The target is a JAB domain-containing protein from Coprococcus.

Target sequence: MNILKDIYGQIISTIGSVLPETGGVLGIKDGIICAYYFDSSGKCDSNTYKPDTDNVNRVISEWEKQDIQFVGVVHSHEEKQPALSYADIVYAQAIMKANDMERILFPLVVIGNKARFIMYMVDRCGDVTAEEITLI

Starting nanobody binder, numbered sequentially: EVQLVESGGGLVQPGGSLRLSCTTSTSIYHIESMGWYRQAPGKQRELVASIWRSGSTGYADSMKGRFTISRDNARNTVFLEMNNLTTEDTAVYYCNAWKRVGVYEVDFYWGQGTQVTVSS

Co-folded model of the target and the binder:
Amino acid sequence: MNILKDIYGQIISTIGSVLPETGGVLGIKDGIICAYYFDSSGKCDSNTYKPDTDNVNRVISEWEKQDIQFVGVVHSHEEKQPALSYADIVYAQAIMKANDMERILFPLVVIGNKARFIMYMVDRCGDVTAEEITLI
Amino acid sequence: EVQLVESGGGLVQPGGSLRLSCTTSTSIYHIESMGWYRQAPGKQRELVASIWRSGSTGYADSMKGRFTISRDNARNTVFLEMNNLTTEDTAVYYCNAWKRVGVYEVDFYWGQGTQVTVSS
């Protein structure tokens, strides 16, 4: 999975550098993750990331004008929760259904003294795999 | 070990300006990103601005147009120019740096913070 170095850097400097849970959305073009929007108006309510749907949908529409496709959601967890929760998987499945996707990227930034970036992928069955990333 | 020292905070009236500085002292210069974060009383720490090794910059939406991050590589110093300040900008401002220590891992470094108070 190819991701631009600047996109990776933006994710770490936003989501990775503040308390969980925060999140954003990812765009892909020509097989390269090349777009990221940090949902700074998203809310942590009851220990869950809740996107600002109006802002996110606006950004996705702007991406489509540039042939950039929405490909996934990135968010953060505390170090004690280094994997996607059941609630995360259900949310990923809902997004796939709403967007007619076969699979979705659902990367996780695990935040402790260090940050770890894990590129999870979720399919329609709720099966989770970790993908290898390449910074280009 | 990267050590970060902030300066330039203080008391300013609404509409005023401040310039914050952050200097690395005895640290390795291969830093992927430096940036400014702030924490107001009773709130979580939030990104203000960051500058990456490439020279690319990023800003929180509420800071765009008012705040400018810049860097002087010869002096190992990052600056935050803050203009048109309001009482909502009152916070402790922290300098941050991070570097990659593996494909999937990042080390963070934080300064002790500098107080900015906007009050009439």
């Amino acid at each position: 999975m190819n991701i631009l170095k600047d996109i990776y850097g933006q994710i770490i400097s936003t989501i990775g550098s503040v308390l969980p849970e925060t999140g954003g959305v990812l765009g892909i073009k020509d097989g390269i993750i090349c777009a990221y929007y940090f949902d700074s108006s998203g809310k942590c309510d009851s220990n869950t990331y809740k996107p600002d749907t109006d802002n996110v949908n606006r950004v996705i529409s702007e991406w489509e004008k540039q042939d950039i496709q929405f490909v996934g959601v990135v968010h953060s967890h505390e170090e004690k929760q280094p994997a996607l929760s059941y609630a995360d998987i259900v949310y990923a499945q809902a997004i796939m259904k709403a967007n007619d996707m076969e699979r979705i990227l659902f990367p996780l930034v695990v935040i402790g003294n260090k940050a770890r970036f894990i590129m999870y992928m979720v399919d329609r069955c709720g099966d989770v795999t970790a993908e290898e990333i390449t910074l280009i | 070990e990267v050590q970060l020292v902030e300066s330039g905070g203080g008391l300013v009236q609404p509409g005023g300006s401040l310039r914050l500085s952050c200097t690395t002292s005895t640290s390795i210069y291969h830093i992927e990103s430096m940036g400014w974060y702030r924490q107001a009383p009773g709130k979580q720490r939030e990104l203000v601005a960051s500058i990456w090794r490439s020279g690319s910059t990023g800003y929180a939406d509420s800071m765009k147009g008012r705040f400018t991050i810049s860097r002087d590589n010869a002096r190992n110093t990052v600056f935050l120019e803050m203009n048109n300040l309001t009482t909502e900008d009152t916070a402790v401002y922290y300098c941050n740096a991070w570097k990659r220590v593996g494909v999937y891992e990042v080390d963070f470094y934080w300064g002790q913070g500098t107080q900015v108070t906007v009050s009439s």

All structures and binding outcomes here are computed, not measured.

## Trial 1

What happens to predicted affinity when V101I and F108W enter the binder's CDR3?

Result: It falls. In the incumbent, the best design so far, V101 grazes target K114, while F108 rests against target I12, G16, S17 and A115. Tryptophan might crowd that patch, but the variant has no reliable pose to check.

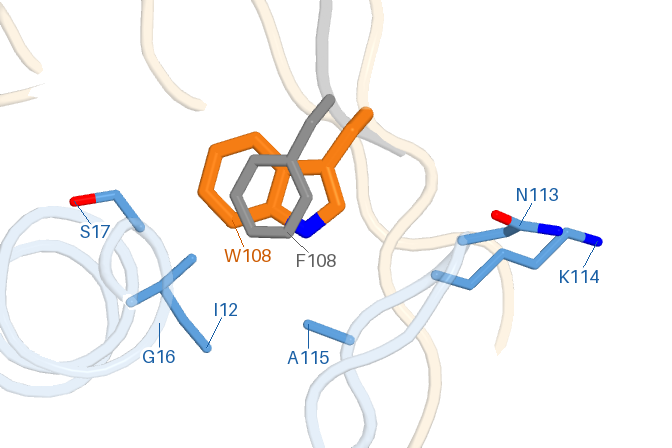
F108W beside target I12, G16, S17 and A115, with the old side chain gray, the new orange and target residues blue. Here and below, any dashes link polar atoms that lie close in one sampled model; the discussion ignores those that don't recur across predictions.

## Trial 2

Would S54N in CDR2 and D107E in CDR3 be expected to raise or lower binding?

Result: Lower it, most likely. S54 hydrogen-bonds to target D6, and D107 forms a salt bridge with target K114. Longer side chains could misalign these pairs, though the variant's placement is too uncertain to tell.

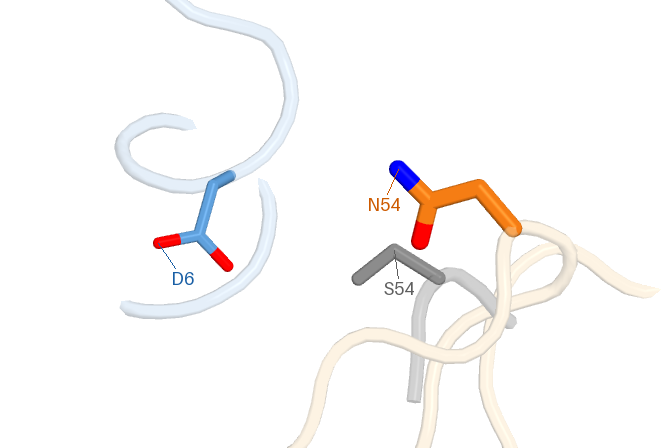
S54N beside target D6.

## Trial 3

Would W52N and R100V help or hurt the predicted interaction?

Result: Hurt. W52 covers G9, Q10 and S13 on the target helix and makes hydrogen bonds there, while R100 lies against target Y8 and L135. Both replacements are smaller, but no dependable pose shows which matters.

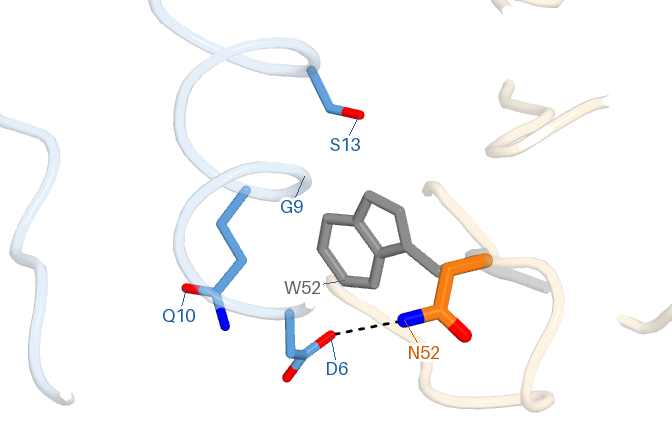
W52N near target G9, Q10 and S13.

## Trial 4

How does computed affinity respond to S56T and Y104L?

Result: It falls. S56 hydrogen-bonds to target D6. Y104 pairs its backbone with the target strand at F117 and touches target I133. Leucine could in principle keep that pairing, but the new contacts are unresolved.

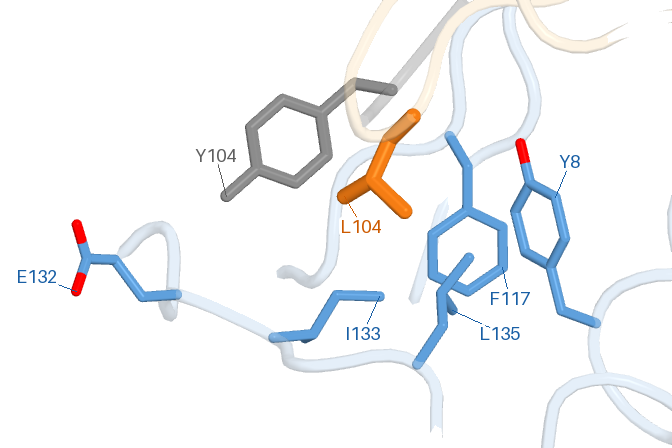
Y104L near target F117 and I133.

## Trial 5

Should S56K and Y104V raise or lower predicted binding?

Result: Lower it, most likely. Lysine might seem a natural partner for acidic target D6, but it replaces a short hydrogen-bonding group with a long, flexible one, while valine removes the ring beside target I133. With no credible pose, either could be responsible.

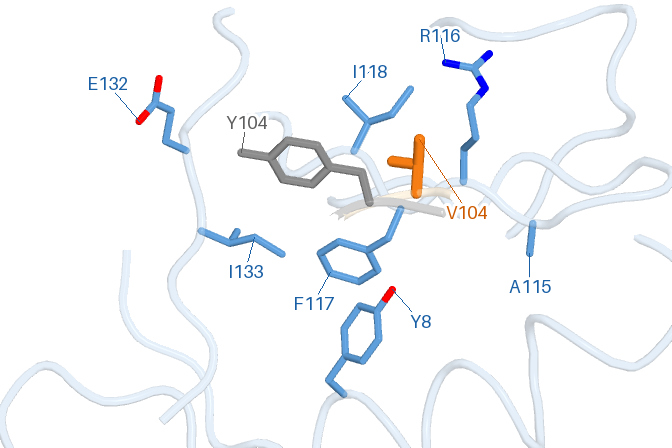
Y104V laid onto the earlier design's pose, near target F117 and I133.

## Trial 6

Would W98I and F108V help or hurt in the model?

Result: Hurt. W98 contacts target G9 and I12 and hydrogen-bonds to target S13, and F108 covers the adjoining helix surface. Removing both rings plausibly leaves the helix poorly covered, although the variant cannot be placed with confidence.

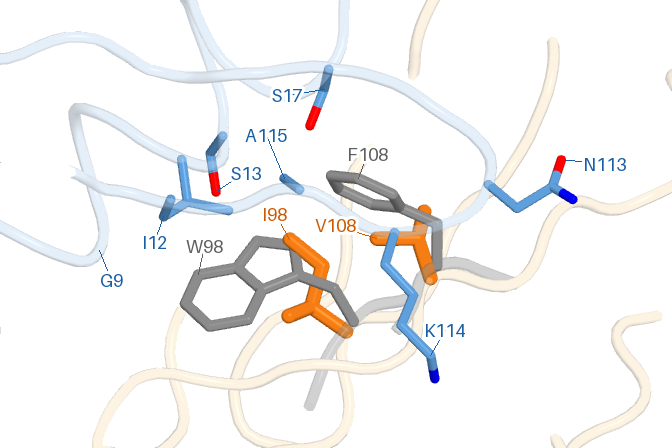
F108V and W98I laid onto the earlier design's pose, near target I12, S13 and S17.

## Trial 7

What do S54R and E105R do to predicted affinity?

Result: It falls. S54 bonds to target D6, and E105 lies against target R116. Arginine at 105 would bring like charges together, a possible cost that the uncertain pose cannot confirm.

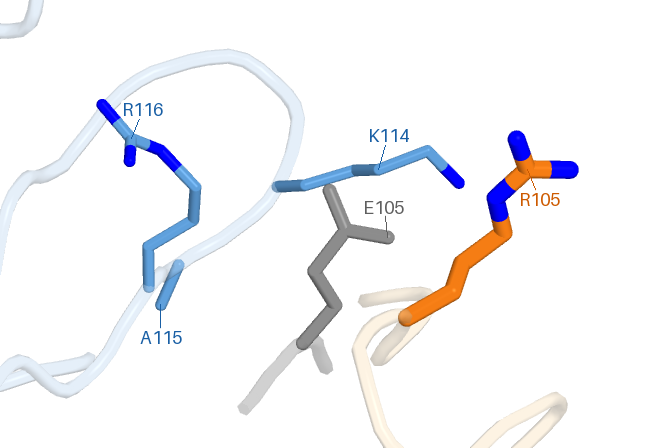
E105R laid onto the earlier design's pose, near target K114 and R116.

## Trial 8

Are S56A and W98H expected to raise or lower binding?

Result: Lower it, most likely. Alanine lacks the hydroxyl that bonds to target D6, and histidine offers the target helix less surface than tryptophan. Again, no trustworthy pose emerges.

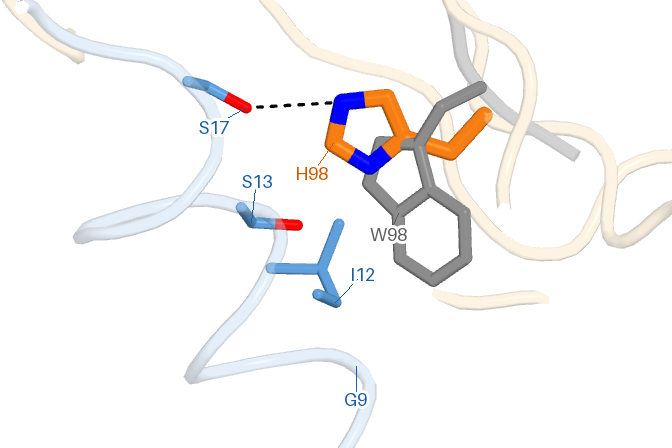
W98H near target G9, I12 and S13.

## Trial 9

Would R100Q and V106W help or hurt the modelled interaction?

Result: Help, by a large margin. V106 touched target I12 and paired its backbone with target A115. W106 keeps both contacts, packs against target Y8 and G9, and hydrogen-bonds to Y8. Q100 only brushes target Y8 and L135, where arginine packed. Binder N96 also gains a hydrogen bond to target S17.

The tryptophan plausibly fills space between helix and strand, though neither substitution is tested alone. Both enter the incumbent.

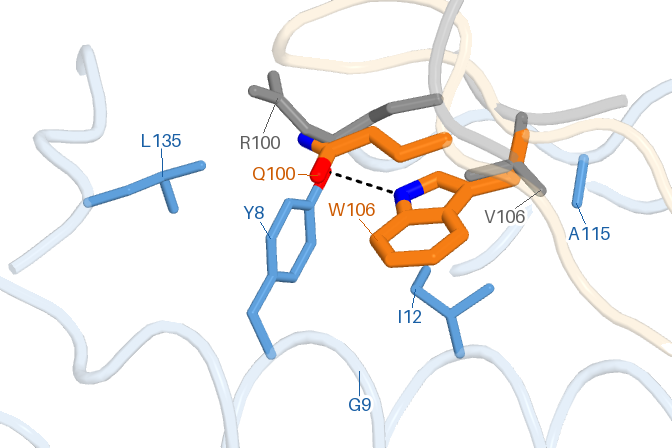
V106W and R100Q near target Y8, G9, I12 and L135.

## Trial 10

Where does predicted affinity go with S56V and W98F?

Result: It falls. W98 now spans target I12, S13, G16, S17 and A115 and hydrogen-bonds to S17. Phenylalanine keeps the first three contacts but has no ring nitrogen to donate a bond, a plausible cost. Position 56 only skims the target as either serine or valine.

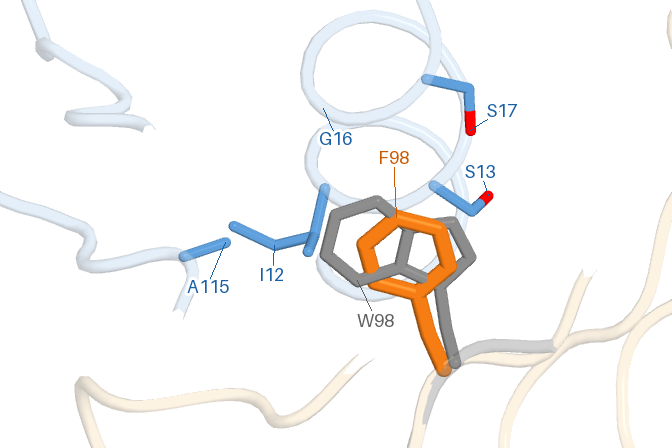
W98F near target I12, S13, G16 and S17.

## Trial 11

Would Q100F and V103L be expected to raise or lower binding?

Result: Lower it, most likely. F100 packs against target Y8 and L135, which glutamine hardly reached. L103 keeps valine's backbone bond to target Y8 and contact with I133, and adds L135. These gains do not explain the decline.

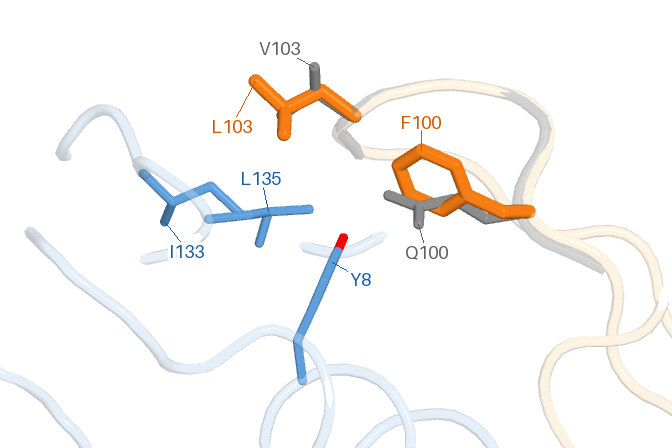
V103L and Q100F near target Y8, I133 and L135.

## Trial 12

Would W52L with V103L help or hurt predicted binding?

Result: Help. L52 gives up tryptophan's hydrogen bond to target S13 but lies along target D6, G9 and Q10, and binder S56 gains a hydrogen bond to Q10. L103 again reaches target L135.

Leucine may seat CDR2 better against the helix. V103L appears in both this trial and the previous one, so its partner substitution seems to decide the direction. W52L and V103L both join the incumbent.

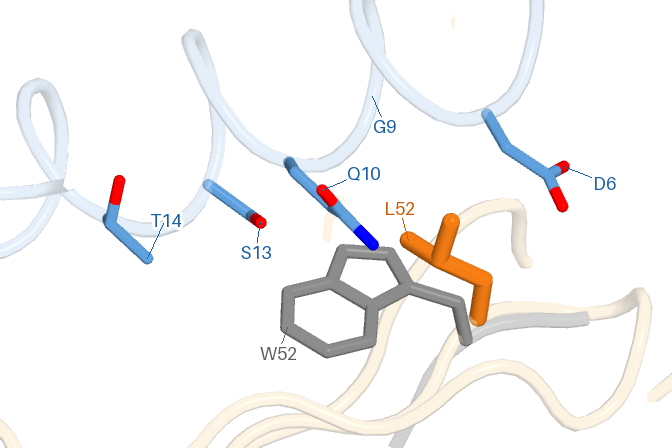
W52L near target D6, G9, Q10 and S13.

## Trial 13

What happens to computed affinity with Q100R and Y104I?

Result: It falls sharply. I104 keeps the backbone pairing with target F117 and the contact with I133, but loses tyrosine's packing on F117 and its hydrogen bond to the I133 backbone. The restored R100 just grazes target L135, and binder N96 loses its bond to target S17. Either substitution could contribute.

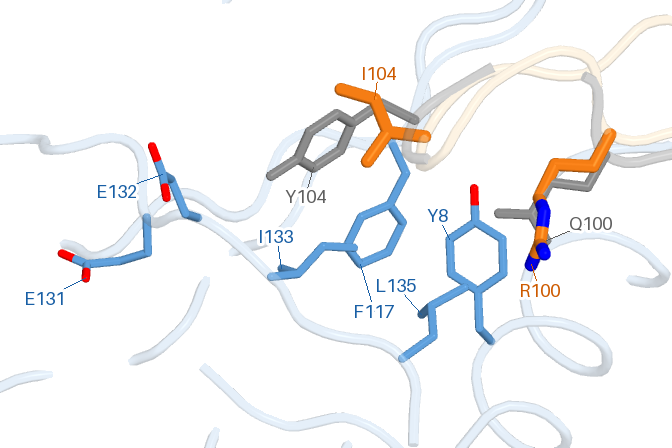
Y104I and Q100R near target F117, I133 and L135.

## Trial 14

Should W98L and Y104T raise or lower modelled binding?

Result: Lower it, most likely by a lot. L98 retains only target I12 and S13, losing the hydrogen bond to S17. T104 still touches target F117 and I133 but no longer bonds to the I133 backbone. Binder S33 and N96 also lose their helix hydrogen bonds. The two aromatic residues probably serve as anchors, though their shares cannot be separated.

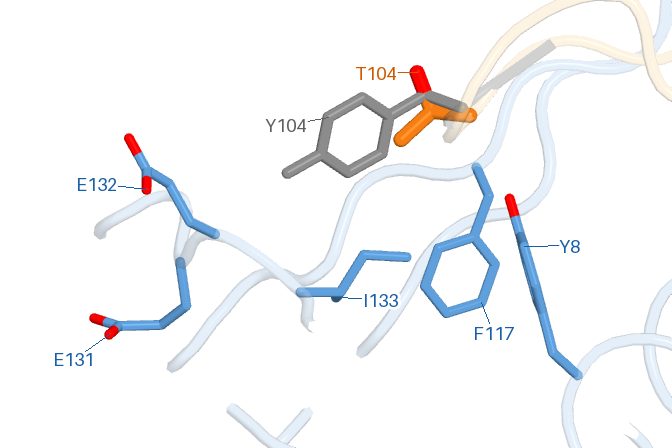
Y104T near target F117 and I133.

## Trial 15

Would V101I and L103G help or hurt the predicted interaction?

Result: Neither, really. I101 packs against target K114, which valine scarcely touched. G103 loses contact with target I133 and L135 but keeps the backbone bond to Y8. Either the changes offset each other or these side chains matter little. The incumbent stays.

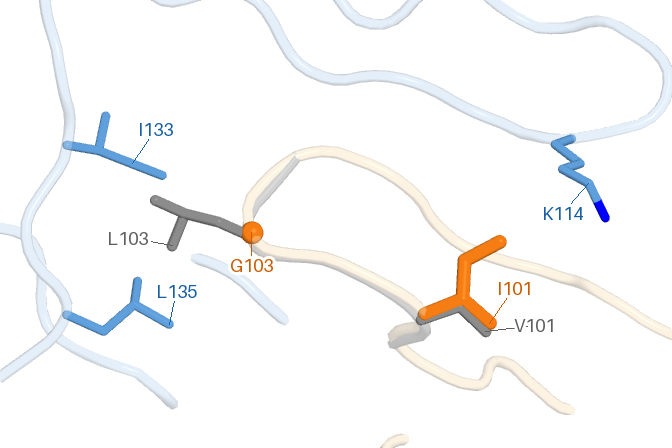
L103G and V101I near target K114, I133 and L135.

## Trial 16

How does predicted affinity change with L52P and L103I?

Result: It falls. P52 touches only target D6, losing G9 and Q10, and binder S56 loses its bond to target Q10. I103 no longer reaches target L135. Since glycine was tolerated at 103, albeit alongside V101I, the rigid proline is the likelier cause.

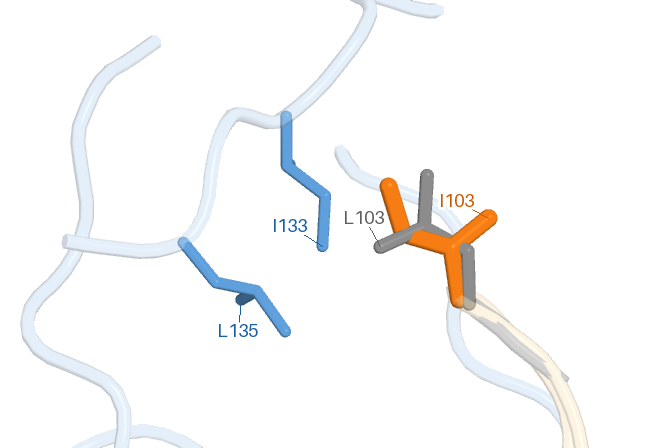
L103I near target I133 and L135.

## What this target wants

The best design comes from trial 12 and carries W52L, R100Q, V103L and V106W. Its modelled interface is confident, and its predicted binding is far better than the starting design's.

Final sequence: EVQLVESGGGLVQPGGSLRLSCTTSTSIYHIESMGWYRQAPGKQRELVASILRSGSTGYADSMKGRFTISRDNARNTVFLEMNNLTTEDTAVYYCNAWKQVGLYEWDFYWGQGTQVTVSS

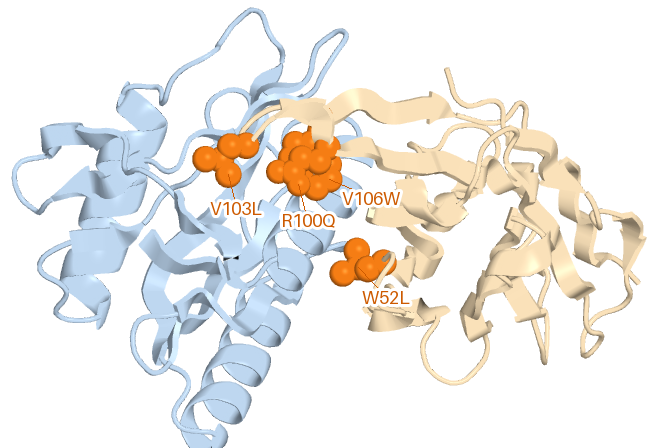
The final complex, with the target pale blue, the binder pale orange and side chains that differ from the start as orange spheres.

The predictions favor a CDR3 that grips both the target helix and its neighboring strands with large aromatic residues that also make hydrogen bonds. Binder W98 covers target I12 through S17, W106 meets target Y8 and I12, and Y104 engages target F117 and I133. The backbones of binder 104 and 106 pair with target F117 and A115.

Around this core, the favored design has leucine at 52 against the helix, glutamine at 100, and D107 paired with target K114. Binder S54 and S56 bond to target D6 and Q10, while binder S33, Y37 and N96 bond to target S13 or S17. Positions 101 and 103 appear more forgiving.

The predictions argue against smaller residues at 98 or 104, proline at 52, and phenylalanine or a return to arginine at 100. Every substitution was tested in a pair, so these preferences remain inferences, and extra contacts alone do not guarantee better predicted binding.